# Designing a minibinder against a Rieske iron-sulfur protein

How can a small helical protein grip a surface of loops and short strands, where exposed backbone lies among prolines, histidines, nonpolar side chains and scattered charges? That is the problem posed by this site on a Rieske Fe-S protein from Bradyrhizobium. Any polar group the binder covers gives up water and needs a new partner, while nonpolar patches call for a matching shape.

Target sequence: MLVFSEGDKEGKPITAADLPAGGPPVHAWPKDPKTSVVRSASRLNEILIIKLDPAELDEKTAARAVDGIIAYSAICSHAGCPVTAWVKSDVGDKEVFKCMCHNSEYDPRAGAQVVFGPAPRRLAALPVALADGSLSVAGNFIGKVGGAQPG

Starting design, a 92-residue minibinder: SLRAYLRGEISAREYRERMRRFARRNFRRYMRGFMPPGEEMSEEEERELREMLANAFENIARLQIRLARRGEYREARRRYRETMRAFLPYVQ

Predicted complex (target, then binder):
């Protein structure tokens, strides 16, 4: 199960109706359905969820999506800052995820690949599913979560 | 480099291509500086990261080209320095 990580709905299950078409994304925690424990003790568990037009998603991204809903780790792969902005890309015409610490930009349509800035990896993807309108985790993160240590 | 492009010594296309080549030449240094010891990448993962880095450096050039075409040469130089500094924290 995925629950809101902040705001008036904090801790409430996220439904498909809660996600505006075309963004902005929402921030979430995974919640264990068996124990009801919200996995918010580590910032590394924070998730970005966005609803986009399925026609805009690349093939691999569409395979993880449900009704255009896709999810990613919210933790920048450069320095581990939270990815908080949804803004027009510095190098394109569409909105992208942007980490404001060092201006890394990620395209959710293409598996959160880095399209600008110093991040060395895409954001790890989280497979999701809908069950009775509620959004849930459908698998483990694909890829590494967390920031890189500068050498 | 950005200086050569701003002086008209190379085309926008050549500037983008030079940045891609720079990324490819420095890929292992960049990845070594960010990879924890003992971690391994598959050949497919490495190929994807090489292309992502090349695309990222080309996009640095694309931003500078956009700024220069708007007459914002000082901003182009500032954004270049800012972004390159963040990419190469382990400059030797």
């Amino acid at each position: 199960m995925l629950v809101f990580s902040e705001g008036d709905k904090e801790g409430k299950p996220i439904t498909a109706a809660d996600l505006p078409a075309g963004g902005p994304p929402v921030h979430a925690w995974p919640k264990d359905p068996k124990t009801s424990v919200v996995r918010s003790a580590s910032r590394l568990n924070e998730i970005l969820i966005i609803k986009l037009d399925p026609a805009e998603l690349d093939e691999k991204t569409a395979a993880r999506a449900v009704d255009g809903i896709i999810a990613y780790s919210a933790i920048c792969s450069h320095a581990g800052c939270p990815v908080t902005a949804w803004v027009k890309s510095d190098v394109g015409d569409k909105e992208v995820f942007k980490c404001m610490c060092h201006n890394s930009e990620y395209d959710p349509r293409a598996g959160a690949q880095v399209v600008f800035g110093p991040a060395p990896r895409r954001l790890a993807a989280l497979p999701v599913a809908l069950a009775d309108g509620s959004l849930s985790v459908a698998g483990n993160f694909i890829g590494k979560v967390g920031g890189a240590q500068p050498g | 480099s950005l200086r050569a492009y701003l002086r008209g010594e190379i085309s926008a296309r050549e500037y983008r291509e030079r940045m891609r080549r720079f990324a490819r030449r420095n890929f292992r240094r960049y990845m070594r500086g960010f990879m924890p010891p003992g971690e391994e990448m598959s050949e497919e993962e490495e190929r994807e990261l090489r292309e992502m880095l090349a695309n990222a450096f080309e996009n640095i050039a694309r931003l500078q080209i956009r700024l220069a075409r708007r007459g914002e040469y000082r901003e182009a130089r500032r954004r270049y320095r800012e972004t390159m500094r963040a990419f190469l924290p382990y400059v030797q």

All structures and outcomes here are computed from predicted models of the interface; none is measured. Each variant carries one replacement in the binder and is compared with the parent, the best design up to that point.

## Helix 2 and the adjoining loop

Q: What does replacing Tyr30 with Ile, in helix 2, do?

A: Predicted affinity is far lower, and the parent stays. Tyr30 hydrogen-bonds to the backbone of the target's Pro118 and rests against Pro120. Isoleucine is shorter and has no hydroxyl, which probably explains why the variant has no reliably predicted position on the target.

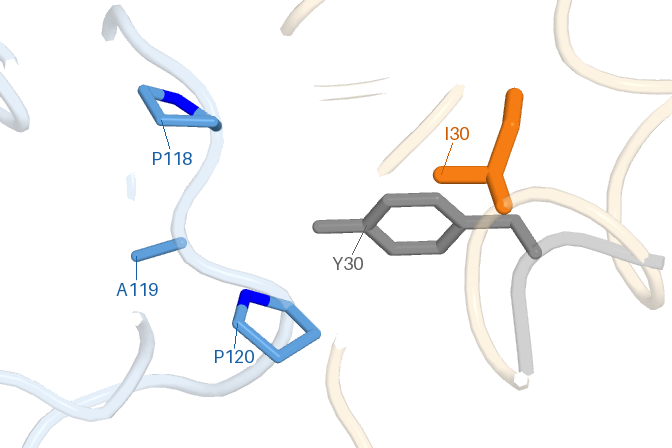
Tyr30 to Ile, overlaid on the parent's pose near target Pro118, Ala119 and Pro120, with the old side chain gray, the new one orange and target residues blue. These views use one predicted model apiece and draw its polar contacts as dashes; the text follows the consensus of the predictions, so the two can differ.

Q: How does Met35 to Leu, in the loop after helix 2, fare?

A: This variant is a better predicted binder and becomes the parent. Neither side chain keeps a steady hold on the target, so the contacts do not explain the gain. Leucine is less flexible than methionine and may help settle the loop.

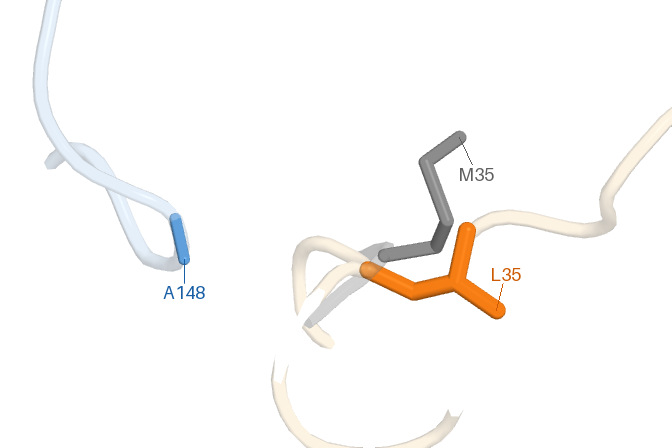
Met35 to Leu, with target Ala148.

## Helices 3 and 4

Q: What follows from Arg79 to Val in helix 4?

A: The variant scores far below the parent and is dropped. Arg79 forms a salt bridge with the target's Asp90, although it also lies near the like charge of target Lys98. Valine has neither the charge nor the reach, and the binding mode becomes uncertain. The bridge seems to be worth more than any relief from repulsion.

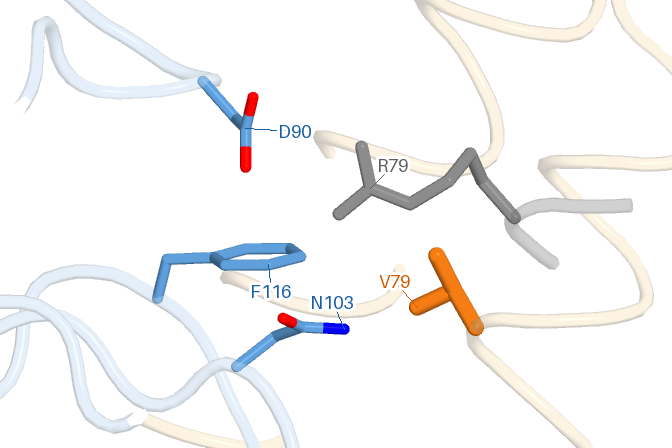
Arg79 to Val, with target Asp90, Asn103 and Phe116.

Q: Further along helix 4, what is the effect of Phe87 to Pro?

A: It is expected to be a much weaker binder, so Phe87 stays. The phenyl ring lies against the target's Gly117 and Pro118, whereas the proline variant cannot be placed with confidence. Proline removes that ring and also lacks the backbone NH that a helix uses for hydrogen bonding, so both packing and helix may suffer.

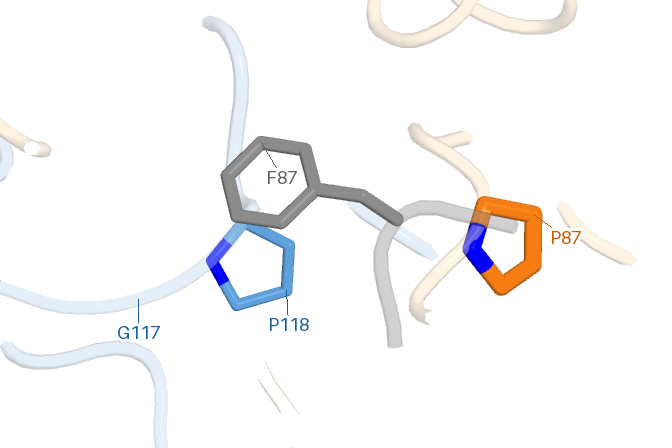
Phe87 to Pro, overlaid on the parent's pose beside target Gly117 and Pro118.

Q: And Phe87 to Gly?

A: This is a poorer predicted binder too, by a smaller margin, and it is not kept. Glycine leaves no side chain to cover the target's Gly117 and Pro118, and again no dependable pose emerges. Both replacements remove bulk and favor helices poorly, so the two effects cannot be separated.

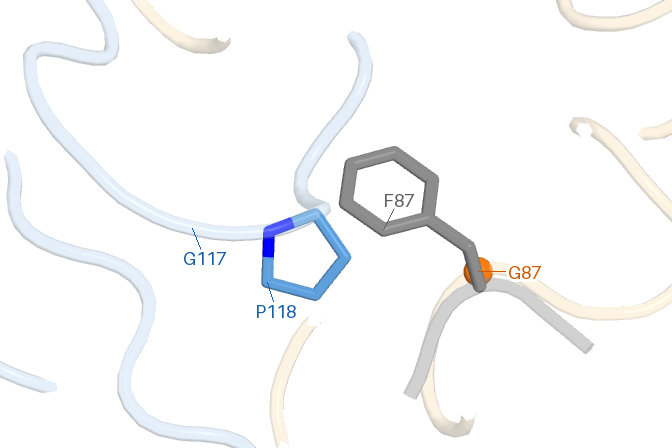
Phe87 to Gly, with target Gly117 and Pro118.

Q: What happens with Leu63 to Gly in helix 3?

A: Predicted affinity falls sharply, and the parent is unchanged. Leu63 fits against the target's Asp90 and Phe116, offering the aromatic ring a nonpolar partner. Glycine probably leaves a gap and loosens the helix, consistent with the variant's poorly defined placement.

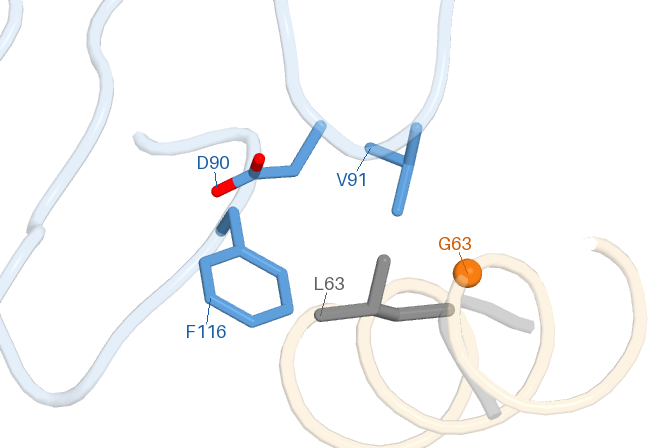
Leu63 to Gly, overlaid on the parent's pose near target Asp90, Val91 and Phe116.

Q: How does Glu82 to Gln, in helix 4, compare with the parent?

A: It scores far above the parent and takes its place. Both side chains hydrogen-bond to the target's Asn103, but glutamine does so without a charge, which may be less costly where water is partly excluded.

Contacts also change elsewhere. The binder's Tyr30 regains its hold on target Pro118 and Pro120, which is not steady in the parent, and binder Met31 joins it at Pro120. Meanwhile, the binder's Arg66 loses its links to target Gly92 and Asp93, and binder Phe87 leaves target Gly117. The gain may reflect this wider rearrangement.

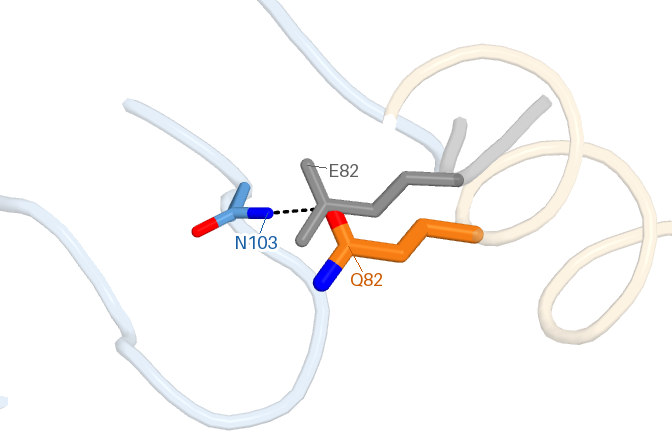
Glu82 to Gln, with target Asn103.

## Around the end of helix 2

Q: With Leu35 and Gln82 in place, what does Tyr30 to Asp do?

A: The result is a much poorer predicted binder, and it is set aside. Tyrosine bonds to the backbone of target Pro118 while covering Pro120. Aspartate is short and charged, an unlikely substitute in either role, and the variant's position on the target is unresolved.

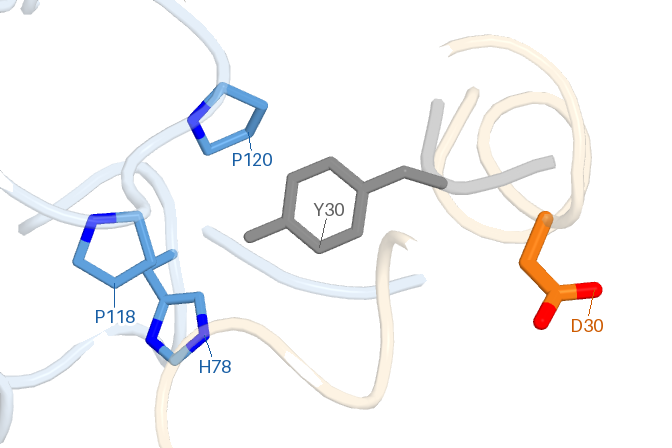
Tyr30 to Asp, overlaid on the parent's pose near target His78, Pro118 and Pro120.

Q: One helical turn along, what comes of Phe34 to Asn?

A: A far weaker binder is expected, so the parent keeps Phe34. Its ring nestles among the target's His78, Pro120, Gly147 and Ala148, spanning separate loops. Small, polar asparagine probably cannot fill that space, and the prediction yields no trustworthy arrangement of the complex.

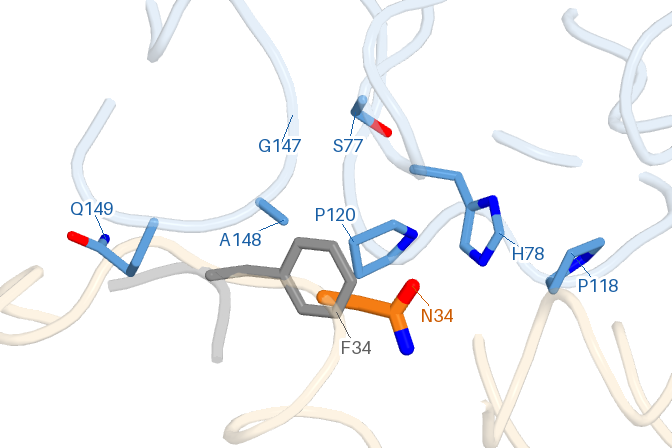
Phe34 to Asn, overlaid on the parent's pose among target Ser77, His78, Pro118, Pro120, Gly147, Ala148 and Gln149.

Q: What about Leu35 to Ile in the neighboring loop?

A: Predicted affinity is much lower, and Leu35 remains. Leucine only grazes the target's Gln149 and isoleucine makes no lasting contact, yet the whole binder shifts. Its Arg62 and Arg66 gain contacts around target Val91 and Gly92, while its Tyr30 and Met31 let go of the target's Pro118 to Pro120 stretch. Unlike methionine and leucine, isoleucine branches right next to the backbone, which may reshape the loop and displace helix 2.

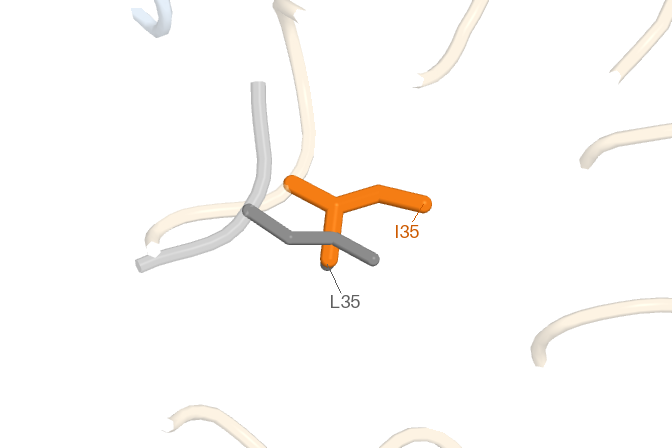
Leu35 to Ile, with the old binder overlaid on the new pose and no target residue close enough to draw.

Q: How does Gly33 to Ser, near the end of helix 2, turn out?

A: The variant is a far better predicted binder and is the new parent. Position 33 keeps its backbone-to-backbone hydrogen bond with the target's Gln149, and the binder's Pro36 now settles against that same residue. Serine's side chain gains no contact of its own, so the benefit may come from restraining a flexible backbone.

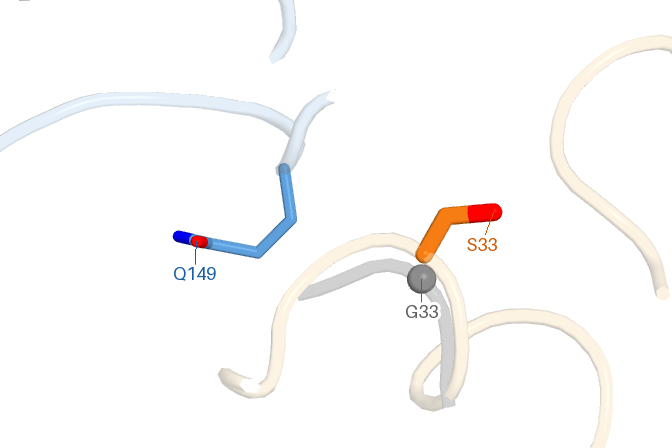
Gly33 to Ser, with target Gln149.

Q: On this new parent, what is the outcome of Tyr30 to Arg?

A: It scores far below the parent and is not carried forward. Arginine is long and can donate hydrogen bonds, yet no convincing pose replaces tyrosine's fit against target Pro118 and Pro120. Taken with isoleucine and aspartate, this suggests that the site favors a rigid aromatic ring and a hydrogen-bond donor together.

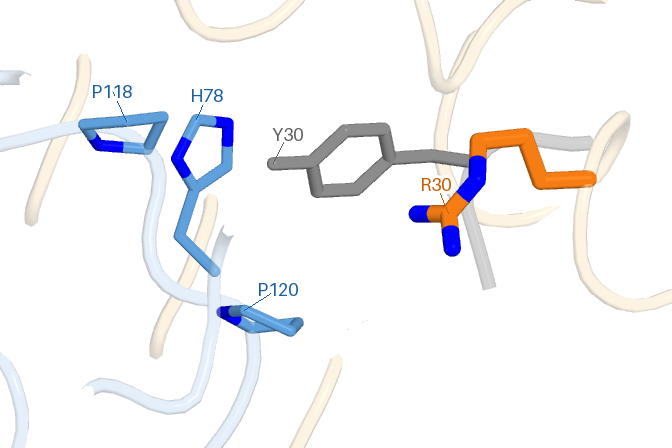
Tyr30 to Arg, overlaid on the parent's pose near target His78, Pro118 and Pro120.

## The face formed by helices 3 and 4

Q: What does Phe57 to Met, in helix 3, do?

A: This variant is expected to be a weaker binder, and Phe57 is retained. The ring just brushes the target's Gly117 and Pro118, while methionine has no persistent contact. The binder's Pro36 also slips off target Gln149, hinting that Phe57 supports the binder's shape from within.

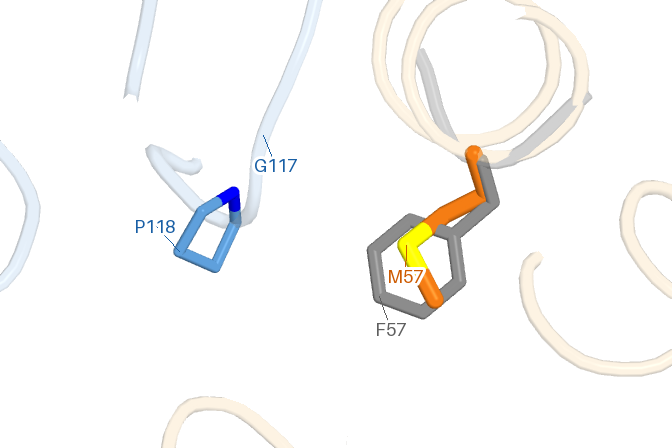
Phe57 to Met, with target Gly117 and Pro118.

Q: What is the result of Ala86 to Ser in helix 4?

A: Predicted affinity is about the same, so the parent stands. Either residue hydrogen-bonds through its backbone to the target's His78 and sits against His102 and Pro118. The added hydroxyl brings no new contact. Binder Phe34 loses touch with target Gly147, and binder Arg79 loses its salt bridge to target Asp90, without a clear net cost. Arg79 may therefore contribute more than that bridge alone.

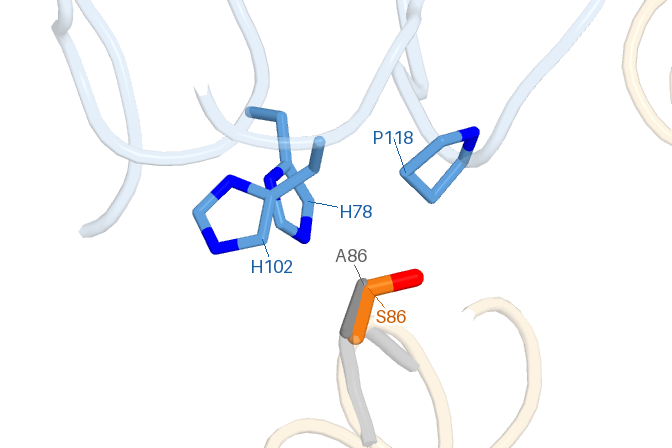
Ala86 to Ser, with target His78, His102 and Pro118.

Q: How does Asn59 to Met, in helix 3, fare?

A: It is a far poorer predicted binder and is discarded. Asn59 leans on the target's Val91 and hydrogen-bonds to the backbone of Val115, in a strand. Methionine cannot supply the amide's bond and may leave that backbone without a partner. Where this variant would sit is unclear.

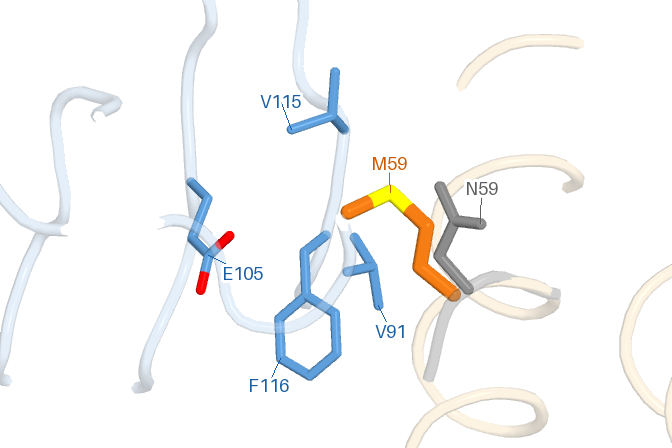
Asn59 to Met, overlaid on the parent's pose near target Val91, Glu105, Val115 and Phe116.

Q: In the same helix, what follows from Ala56 to Val?

A: The variant scores far below the parent, which keeps Ala56. Alanine touches the target's Phe116, and valine reaches Val114 and Val115 as well. The binder's Thr83 and Phe87 also gain contacts along target Phe116 to Pro118. However, binder Ser33 and Pro36 release target Gln149, and binder Phe34 leaves target Gly147. The extra bulk seems to pry the binder away from that loop, so added packing in one place need not help overall.

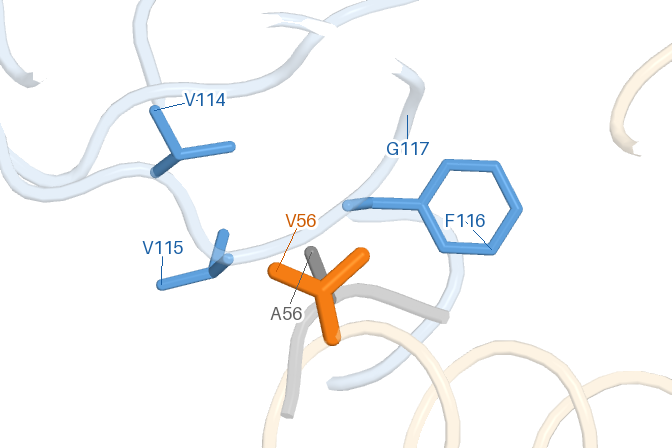
Ala56 to Val, with target Val114, Val115, Phe116 and Gly117.

## The flank formed by helix 2 and its loop

Q: What is the effect of Glu39 to Phe in the loop?

A: Predicted affinity is far lower, and Glu39 stays. Glutamate forms a salt bridge with the target's Lys144. Phenylalanine gives up that pairing and puts a nonpolar ring in a probably water-exposed spot, which may be why no well-defined complex is predicted.

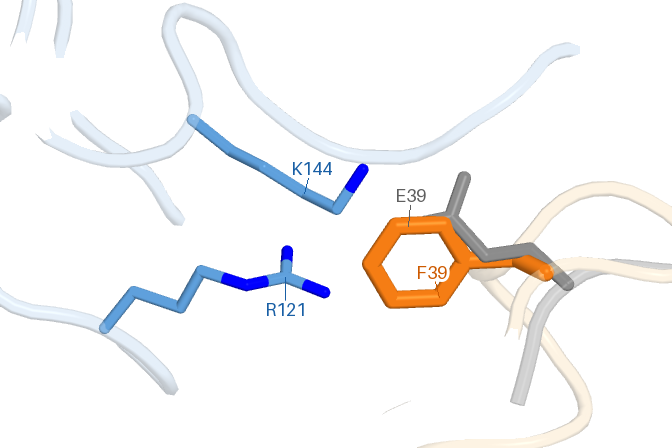
Glu39 to Phe, overlaid on the parent's pose near target Arg121 and Lys144.

Q: How does Met31 to Ile, in helix 2, compare?

A: It scores roughly level with the parent and is not adopted. Both side chains rest on the target's Pro120, suggesting that nonpolar character matters more here than exact shape.

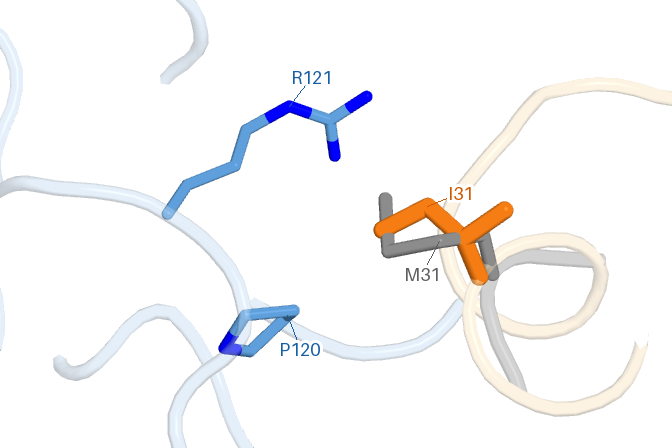
Met31 to Ile, with target Pro120 and Arg121.

## The whole interface

The best design combines Met35 to Leu, Glu82 to Gln and Gly33 to Ser. It is a far better predicted binder than the starting design, with a confidently modelled interface.

Final sequence: SLRAYLRGEISAREYRERMRRFARRNFRRYMRSFLPPGEEMSEEEERELREMLANAFENIARLQIRLARRGEYREARRRYRQTMRAFLPYVQ

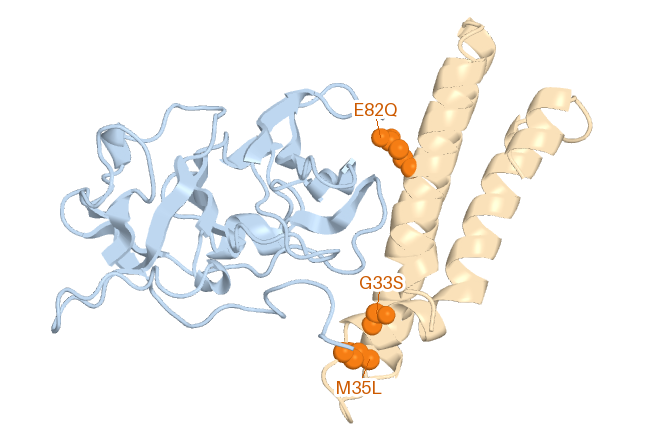
The final complex, with the target pale blue, the binder pale orange and side chains that differ from the start as orange spheres.

The predictions favor aromatic rings against the target's loops: binder Tyr30 on Pro118 and Pro120, and binder Phe34 between His78, Pro120, Gly147 and Ala148. A nonpolar residue at binder position 31 adds cover for Pro120. Along the target's Val114 to Phe116 strand, they favor small Ala56, the amide of Asn59 and nonpolar Leu63 in the binder.

Among polar contacts, the models prefer binder Glu39 opposite target Lys144, binder Arg79 near target Asp90, and neutral Gln82 facing target Asn103. Binder position 86 accepts alanine or serine. Ser33, Leu35, Phe57 and Phe87 are favored despite little direct side-chain contact in the final model, perhaps because they hold the binder in shape.

The predictions argue against removing the aromatic rings, putting glycine or proline in place of bulky helix residues, exchanging polar partners for nonpolar side chains, and branching next to the backbone at binder positions 35 and 56.